A tryptophan on a β-strand, among tyrosines, leucines and charged side chains, was the landmark of the site studied here. The target was an exo-alpha-sialidase from a Poribacteria bacterium, and its partner was a minibinder of 72 residues. Every structure and outcome below was computed, and none was measured.

Target sequence: MASRKCGYSENSASTNSMARSPDDGQTWQNLPLSQCGRTNDWAVLQGQLYVAGQKGVGRWSETLQTWEYPMDGLPIDNAEDSNDRPYVYSFAVRGGYLFAGLAAHGVYVFEAQSETWAAMGLQGLSIDALLSYGDGLYVGTRDHGIYRAELPVIPPVSVQPQGKTVTTWARVKQTTHKRD

Starting binder: MKTREEVREEFRELRRYVREERRRPIDYEEELEIWLEIQEAGREAVDAGMSPREIIEIRKELRRALEERARR

Backbone model:
């Protein structure tokens, strides 16, 4: 009998819980509730489950059997105040990177090696949707249309002193009332 | 594995469900469940080769409609 990989799914019995299956969906086990509040999205990066919520980002540690909260670099004014954590609407995964769309703060990218988030632009905008498509990252903003990050400008965040993320955003099409 | 047309039909079903008039708002659990279905349909749409513009516009429409139905 061939073994199958484990999976994750939203548990419909709870508004912020996740479940995992080690047997290709034949049995399911609820994970404990995270501290991220309402879950808005989820993604898998390098075999690890990430959840996007009202109060930031959670990651399930299979090794420790607990939630971690890898939020270094997100726009948090007071880390001890859970109400200062960012509202995260959406995820996208591309090329070993996790991207997050935030309310009012634009797009952030997570580098797993450094475990830090870096801003990728569109700051001040609320991001309704992220989409990894073809060789680009497409971003649906609430009020400012759709943007695309071109291929050569999605570099990883670097711990080197000059490692700045440079992203060129181009508007794809006007999708709102005419404005400039 | 889904075709473009199968994914478009899934979006149409979600649209009908979200836009159905009800006397009471959609509760928090239902809102979350529907939103996650919308996000997953978007990922299926990518795999089916739908254009990024179509996918994003549908997801934005559905998010707005869901928030209007779920007003707290």
């Amino acid at each position: 009998m061939a073994s199958r990989k484990c999976g994750y799914s939203e548990n419909s019995a709870s508004t912020n819980s996740m479940a995992r299956s080690p047997d290709d969906g034949q049995t399911w086990q609820n994970l404990p509730l995270s501290q991220c509040g309402r879950t808005n999205d989820w993604a898998v990066l390098q075999g690890q489950l990430y959840v996007a919520g009202q109060k930031g980002v959670g990651r399930w540690s299979e090794t420790l059997q607990t939630w971690e909260y890898p939020m270094d670099g997100l726009p948090i004014d007071n880390a001890e105040d859970s109400n200062d954590r960012p509202y995260v609407y959406s995820f996208a995964v591309r090329g070993g990177y996790l991207f997050a769309g935030l309310a009012a703060h634009g797009v952030y990218v997570f580098e797993a090696q450094s475990e830090t988030w870096a801003a990728m632009g569109l700051q001040g905008l609320s991001i309704d949707a992220l989409l990894s498509y073809g060789d680009g990252l497409y971003v649906g903003t609430r009020d400012h249309g759709i943007y695309r990050a071109e291929l050569p400008v999605i570099p990883p965040v670097s711990v080197q002193p000059q490692g700045k993320t440079v992203t060129t955003w181009a508007r794809v099409k006007q999708t709102t009332h005419k404005r400039d | 594995m889904k075709t473009r047309e199968e994914v478009r039909e899934e979006f149409r079903e979600l649209r009908r469900y979200v836009r159905e008039e009800r006397r009471r708002p959609i509760d928090y659990e239902e809102e979350l469940e529907i939103w996650l279905e919308i996000q997953e349909a978007g990922r299926e749409a990518v795999d089916a080769g739908m254009s990024p513009r179509e996918i994003i516009e549908i997801r934005k429409e559905l998010r707005r409609a869901l928030e209007e139905r779920a007003r707290r």

Each design was compared with the parent sequence, meaning the best binder found up to that point. All mutations were in the binder.

## Design 1: V46L and P52I

Val46 in helix 2 became leucine, and Pro52 in helix 3 became isoleucine. Neither had known contacts, because the starting binder could not be placed reliably on the target. The design ranked lower. Its placement was also uncertain, so no contact explained the decline.

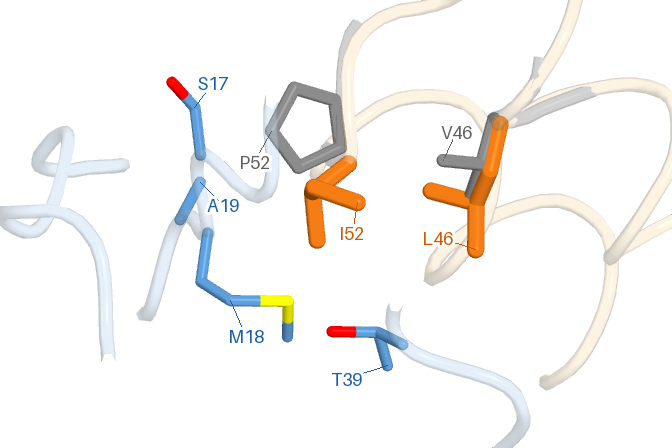
V46L and P52I near target Ser17, Met18, Ala19 and Thr39, with the old binder laid onto the new pose, old side chains in gray, new ones in orange and target residues in blue. These views use one predicted model apiece and draw its polar contacts as dashes; a bond that most other predictions lack is treated as absent in the text.

## Design 2: M50K and I56V

Lysine replaced Met50 in the loop between helices 2 and 3, and valine replaced Ile56 in helix 3. By the model, this pair was less likely to bind. Both mutations reduced hydrophobicity, but without a dependable pose the cause remained unknown.

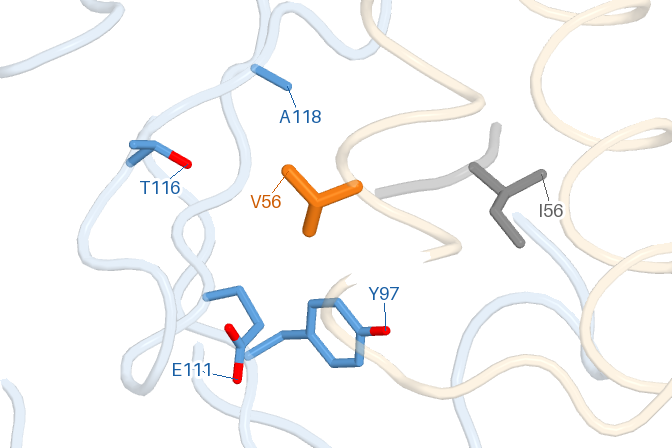
I56V near target Tyr97, Glu111, Thr116 and Ala118, with the old binder laid onto the new pose.

## Design 3: E31M

Glu31 in helix 2, which had no assignable partner, became an uncharged methionine. The ranking stayed about level, and the starting sequence was retained. The binder still had no well-defined position.

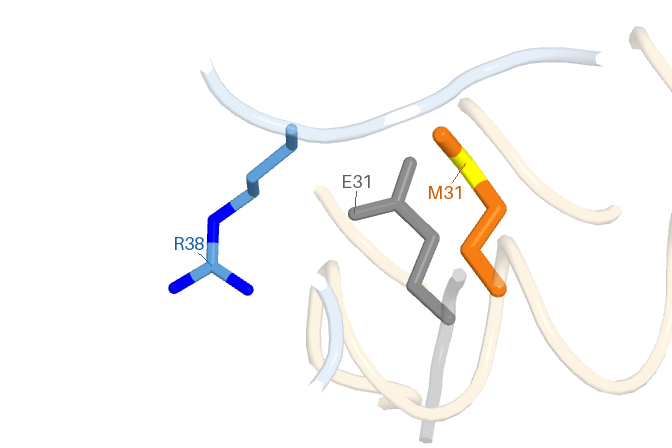
E31M beside target Arg38.

## Design 4: Q39Y and S51I

Two polar binder residues gave way to bulkier ones: Gln39 in helix 2 to tyrosine, and Ser51 in the loop to isoleucine. The result ranked lower and was discarded. Again, there was no trustworthy interface to interpret.

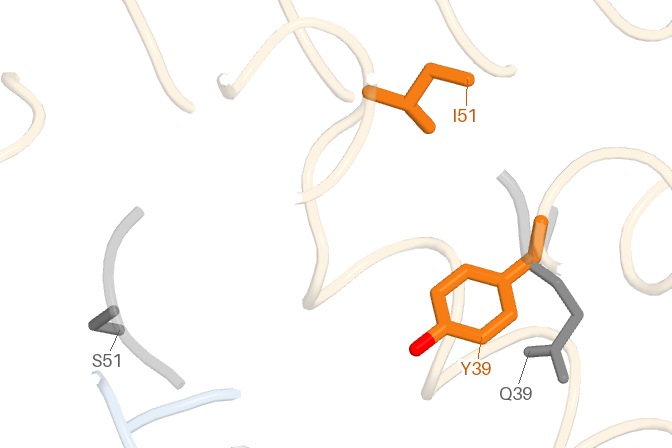
Q39Y and S51I, with the old binder laid onto the new pose and no target residue near enough to draw.

## Design 5: Y28H

Tyr28 in helix 2, also without known contacts, became histidine. This design ranked far higher and became the parent sequence. The binder now adopted a definite pose, in which its His28 lay against target Arg38 and formed a hydrogen bond with it. The smaller ring, whose nitrogen can accept a hydrogen bond, probably suited this arginine better than tyrosine did.

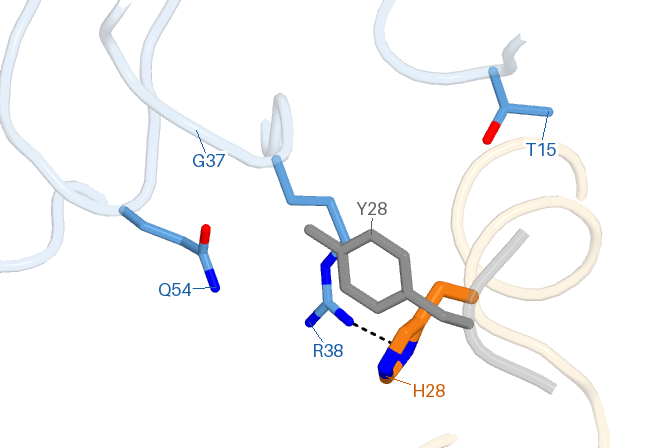
Y28H among target Thr15, Gly37, Arg38 and Gln54.

## Design 6: E33A and M50Y

Glu33 in helix 2, which only grazed target Glu10, became alanine. Binder Met50, joined to target Tyr133 by a backbone hydrogen bond, became tyrosine. Predicted binding was essentially unchanged, and neither mutation was kept.

Binder Ala33 found no lasting partner, while Tyr50 preserved the backbone bond, which presumably needed no particular side chain. Contacts from binder Glu29 to target Thr15 and from binder Gly49 to target Tyr133 disappeared without evident net cost.

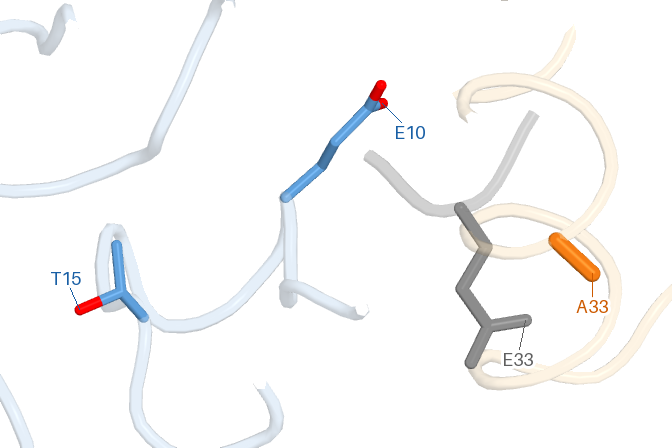
E33A beside target Glu10 and Thr15.

## Design 7: H28T

Threonine replaced binder His28, the partner of target Arg38. The design ranked lower, so histidine stayed. Thr28 made no persistent contact, and binder Leu36 left target Trp42, although binder Arg64 gained a hydrogen bond to the backbone of target Arg142. Threonine was probably too short to reach Arg38, whereas the original tyrosine may have been too long to fit well.

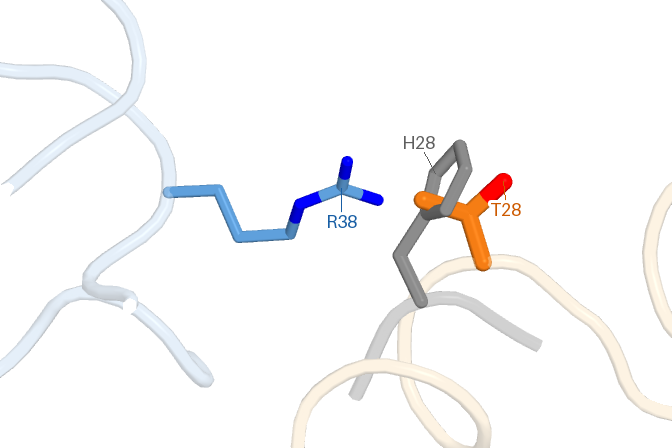
H28T beside target Arg38.

## Design 8: E31L and E67S

Binder Glu31, now in a salt bridge with target Arg38, became leucine. Glu67 in helix 3, which brushed target Arg142, became serine. The model judged this design far less likely to bind and could no longer place it reliably. Removing acids near two target arginines may have spoiled the charge match, but the effects of the two mutations could not be separated.

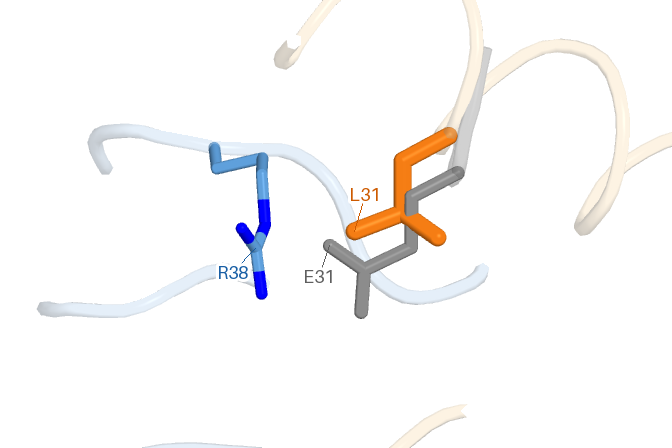
E31L beside target Arg38, with the variant laid onto the earlier pose.

## Design 9: E29L and G49P

Leucine replaced Glu29 in helix 2, which rested against target Thr15. Proline replaced Gly49 in the binder's loop, which made a backbone hydrogen bond to target Tyr133. The pair ranked far lower, and the pose became uncertain. Proline restricts the backbone and lacks an amide hydrogen, so it may have distorted the loop, though E29L could also have contributed.

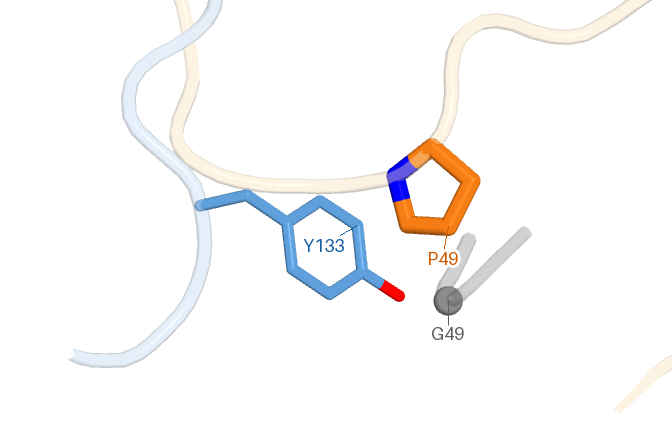
G49P beside target Tyr133, with the variant laid onto the earlier pose.

## Design 10: R59K and K60A

In helix 3, Arg59 became lysine and Lys60 became alanine. The old side chains had formed hydrogen bonds to the target backbone, at Leu130 and Thr141 respectively. The design ranked far higher, and both mutations entered the parent sequence.

Binder Lys59 kept the bond to Leu130, while Ala60 settled against target Gly140. The pose shifted: binder Ile56 reached target Ala129, binder Trp35 moved its packing and hydrogen bond from target Asn40 to Asp41, and binder Glu29 left target Thr15. A small methyl group facing glycine plausibly let the helix fit more closely against the strands, although neither mutation was tested alone.

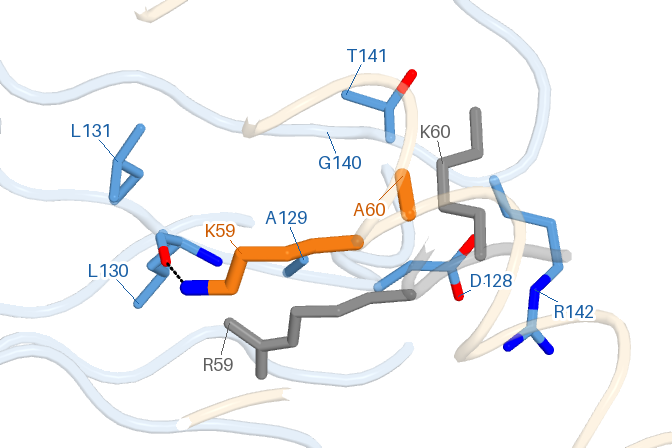
R59K and K60A with target Asp128 through Leu131 and Gly140 through Arg142.

## Design 11: L32F and I55K

Leu32 in helix 2, which lay against target Thr39, became phenylalanine. Ile55 in helix 3, which covered target Leu131 and Tyr133, became lysine. Binding was far less likely by the model, and no reliable pose remained. A charge on that hydrophobic patch, crowding by the larger ring, or both could have been responsible.

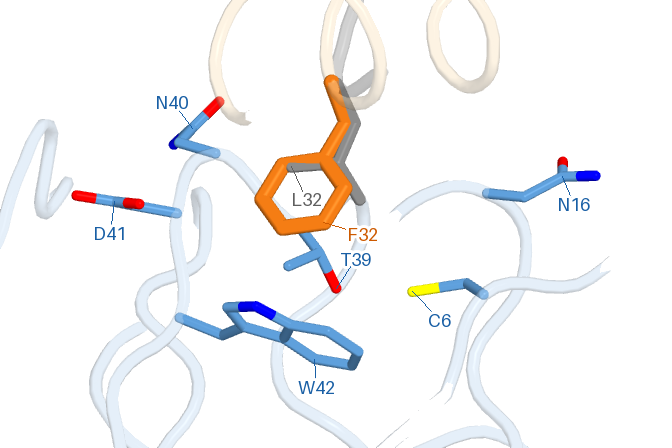
L32F among target Cys6, Asn16, Thr39, Asn40, Asp41 and Trp42, with the variant laid onto the earlier pose.

## Design 12: R64N and E67K

In helix 3, Arg64 became asparagine and Glu67 became lysine. Arg64 had formed a salt bridge with target Asp128 and leaned on target Arg142. Glu67, also close to Asp128, had formed a salt bridge with Arg142 and a hydrogen bond with target Tyr89. The design ranked far lower.

In a shifted pose, binder Asn64 scarcely reached either former partner. Binder Lys67 lay against Tyr89 and paired with Asp128, but brought its positive charge near Arg142. The new salt bridge apparently failed to make up for those removed.

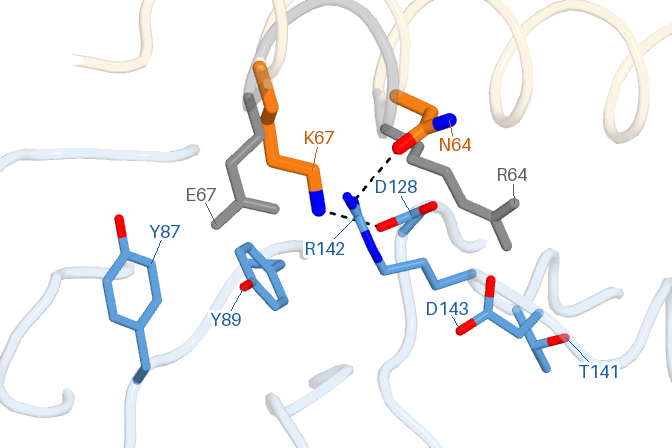
R64N and E67K with target Tyr87, Tyr89, Asp128, Thr141, Arg142 and Asp143.

## Design 13: R12F and I56M

Arg12 in helix 1, which had no consistent target contact, became phenylalanine. Methionine replaced binder Ile56, which nestled among target Ala129, Leu130, Leu131, Tyr138, Val139, Gly140 and Ile146. This combination ranked far lower and lost its defined placement. Branched isoleucine probably fitted the patch better than flexible methionine, though an effect of R12F could not be excluded.

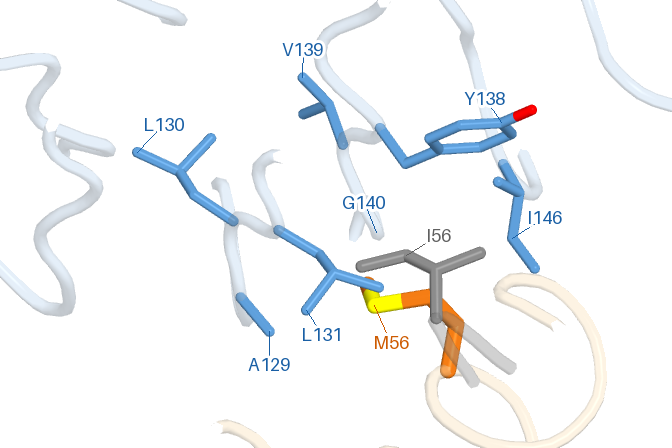
I56M with target Ala129 through Leu131, Tyr138 through Gly140, and Ile146.

## Design 14: R64E

A single mutation reversed the charge of binder Arg64, the salt-bridge partner of target Asp128. By the model, the design was far less likely to bind, and it had no dependable pose. Glutamate would be expected to repel Asp128. Together with the asparagine variant, this suggested that the position needed a long, positively charged side chain.

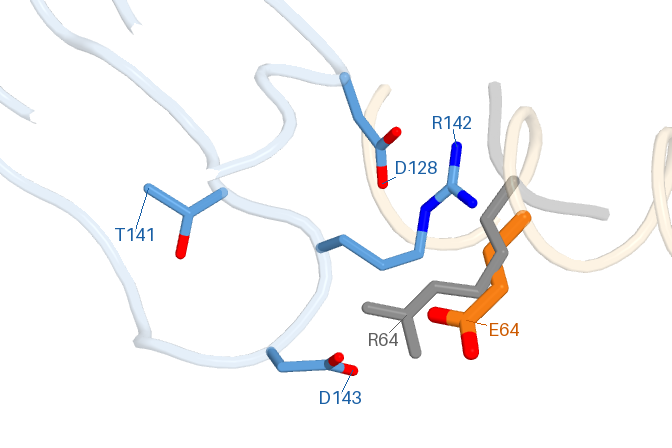
R64E with target Asp128, Thr141, Arg142 and Asp143.

## Design 15: E31R and R53Y

Binder Glu31, which by now had no stable target contact, became arginine. Tyrosine replaced Arg53 in helix 3, which touched target Val172 and formed a hydrogen bond to the backbone of target Lys173. The design ranked higher and became the parent sequence.

Binder Arg31 formed hydrogen bonds to target Asn40, Tyr87 and the backbone of Thr39, and lay along target Arg38 despite their like charges. Binder Tyr53 rested on target Tyr138 and Val172. As the pose shifted, binder Glu67 lost both its salt bridge to target Arg142 and its unfavorable approach to target Asp128. The added bonds and packing probably outweighed the repulsion, but each mutation's share was unknown.

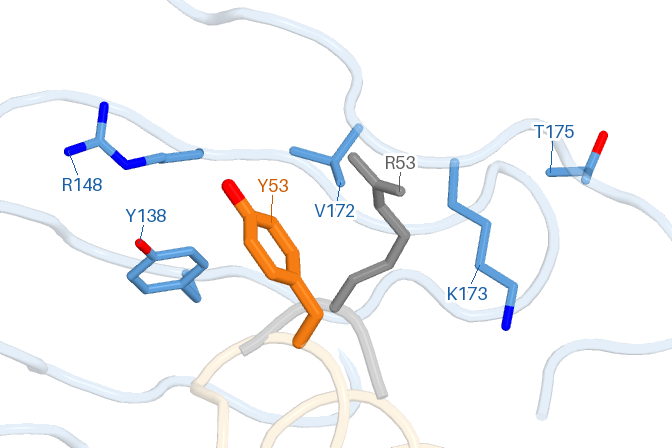
R53Y with target Tyr138, Arg148, Val172, Lys173 and Thr175.

## Design 16: Y53I

Isoleucine replaced binder Tyr53, which contacted target Tyr138 and Val172. The two sequences ranked about equally, and tyrosine was retained. Ile53 touched target Val172 and Lys173, while binder Ile56 lost contact with target Gly140. Nonpolar packing therefore seemed sufficient here, with or without an aromatic ring.

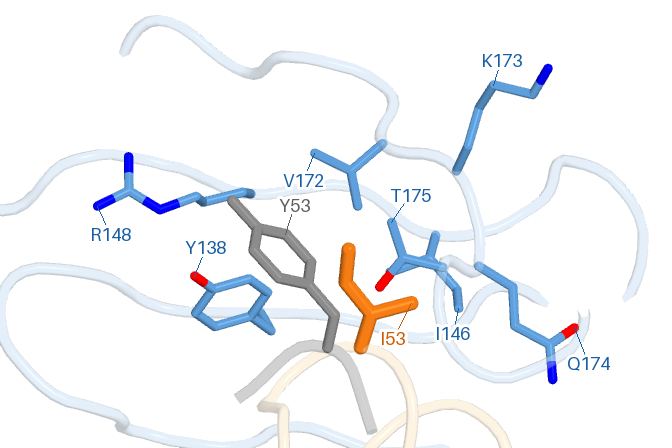
Y53I with target Tyr138, Ile146, Arg148 and Val172 through Thr175.

## The binder and its site

Design 15 was the best overall and ranked far higher than the start. It carried Y28H, E31R, R53Y, R59K and K60A.

Final binder: MKTREEVREEFRELRRYVREERRRPIDHEERLEIWLEIQEAGREAVDAGMSPYEIIEIKAELRRALEERARR

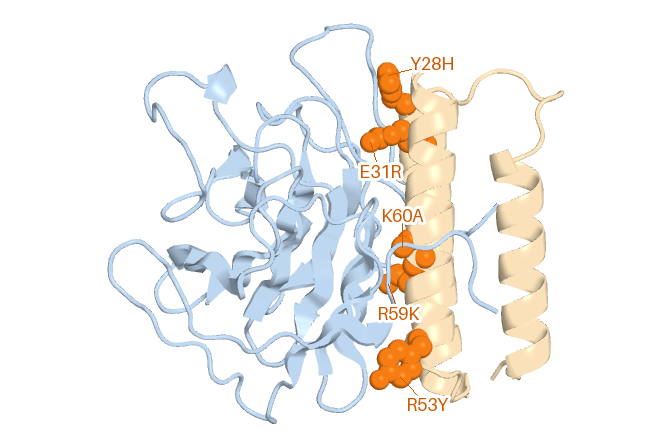
The whole final complex, with the target in pale blue, the binder in pale orange and side chains that differ from the start as orange spheres.

The predictions favored a hydrophobic face on helix 3 laid across the target's strands. Binder Ile55 and Ile56 covered the patch around target Leu131, a small Ala60 faced target Gly140, and tyrosine or isoleucine served at position 53. Polar contacts bordered this face: binder Lys59 and Arg63 reached the target backbone, and a positive Arg64 paired with target Asp128.

On helix 2, the model preferred histidine at position 28 against target Arg38, and accepted a long hydrogen-bond donor at position 31. Binder Leu32 and Leu36 supplied nonpolar packing around target Cys6 and Trp42, while binder Trp35 and Gln39 formed hydrogen bonds to target Asp41.

The clearest predicted liabilities were an acid at binder position 64 and tyrosine or threonine at position 28. Paired mutations also argued, less decisively, against proline at 49, charge at 55, extra bulk at 32 and replacement of Ile56.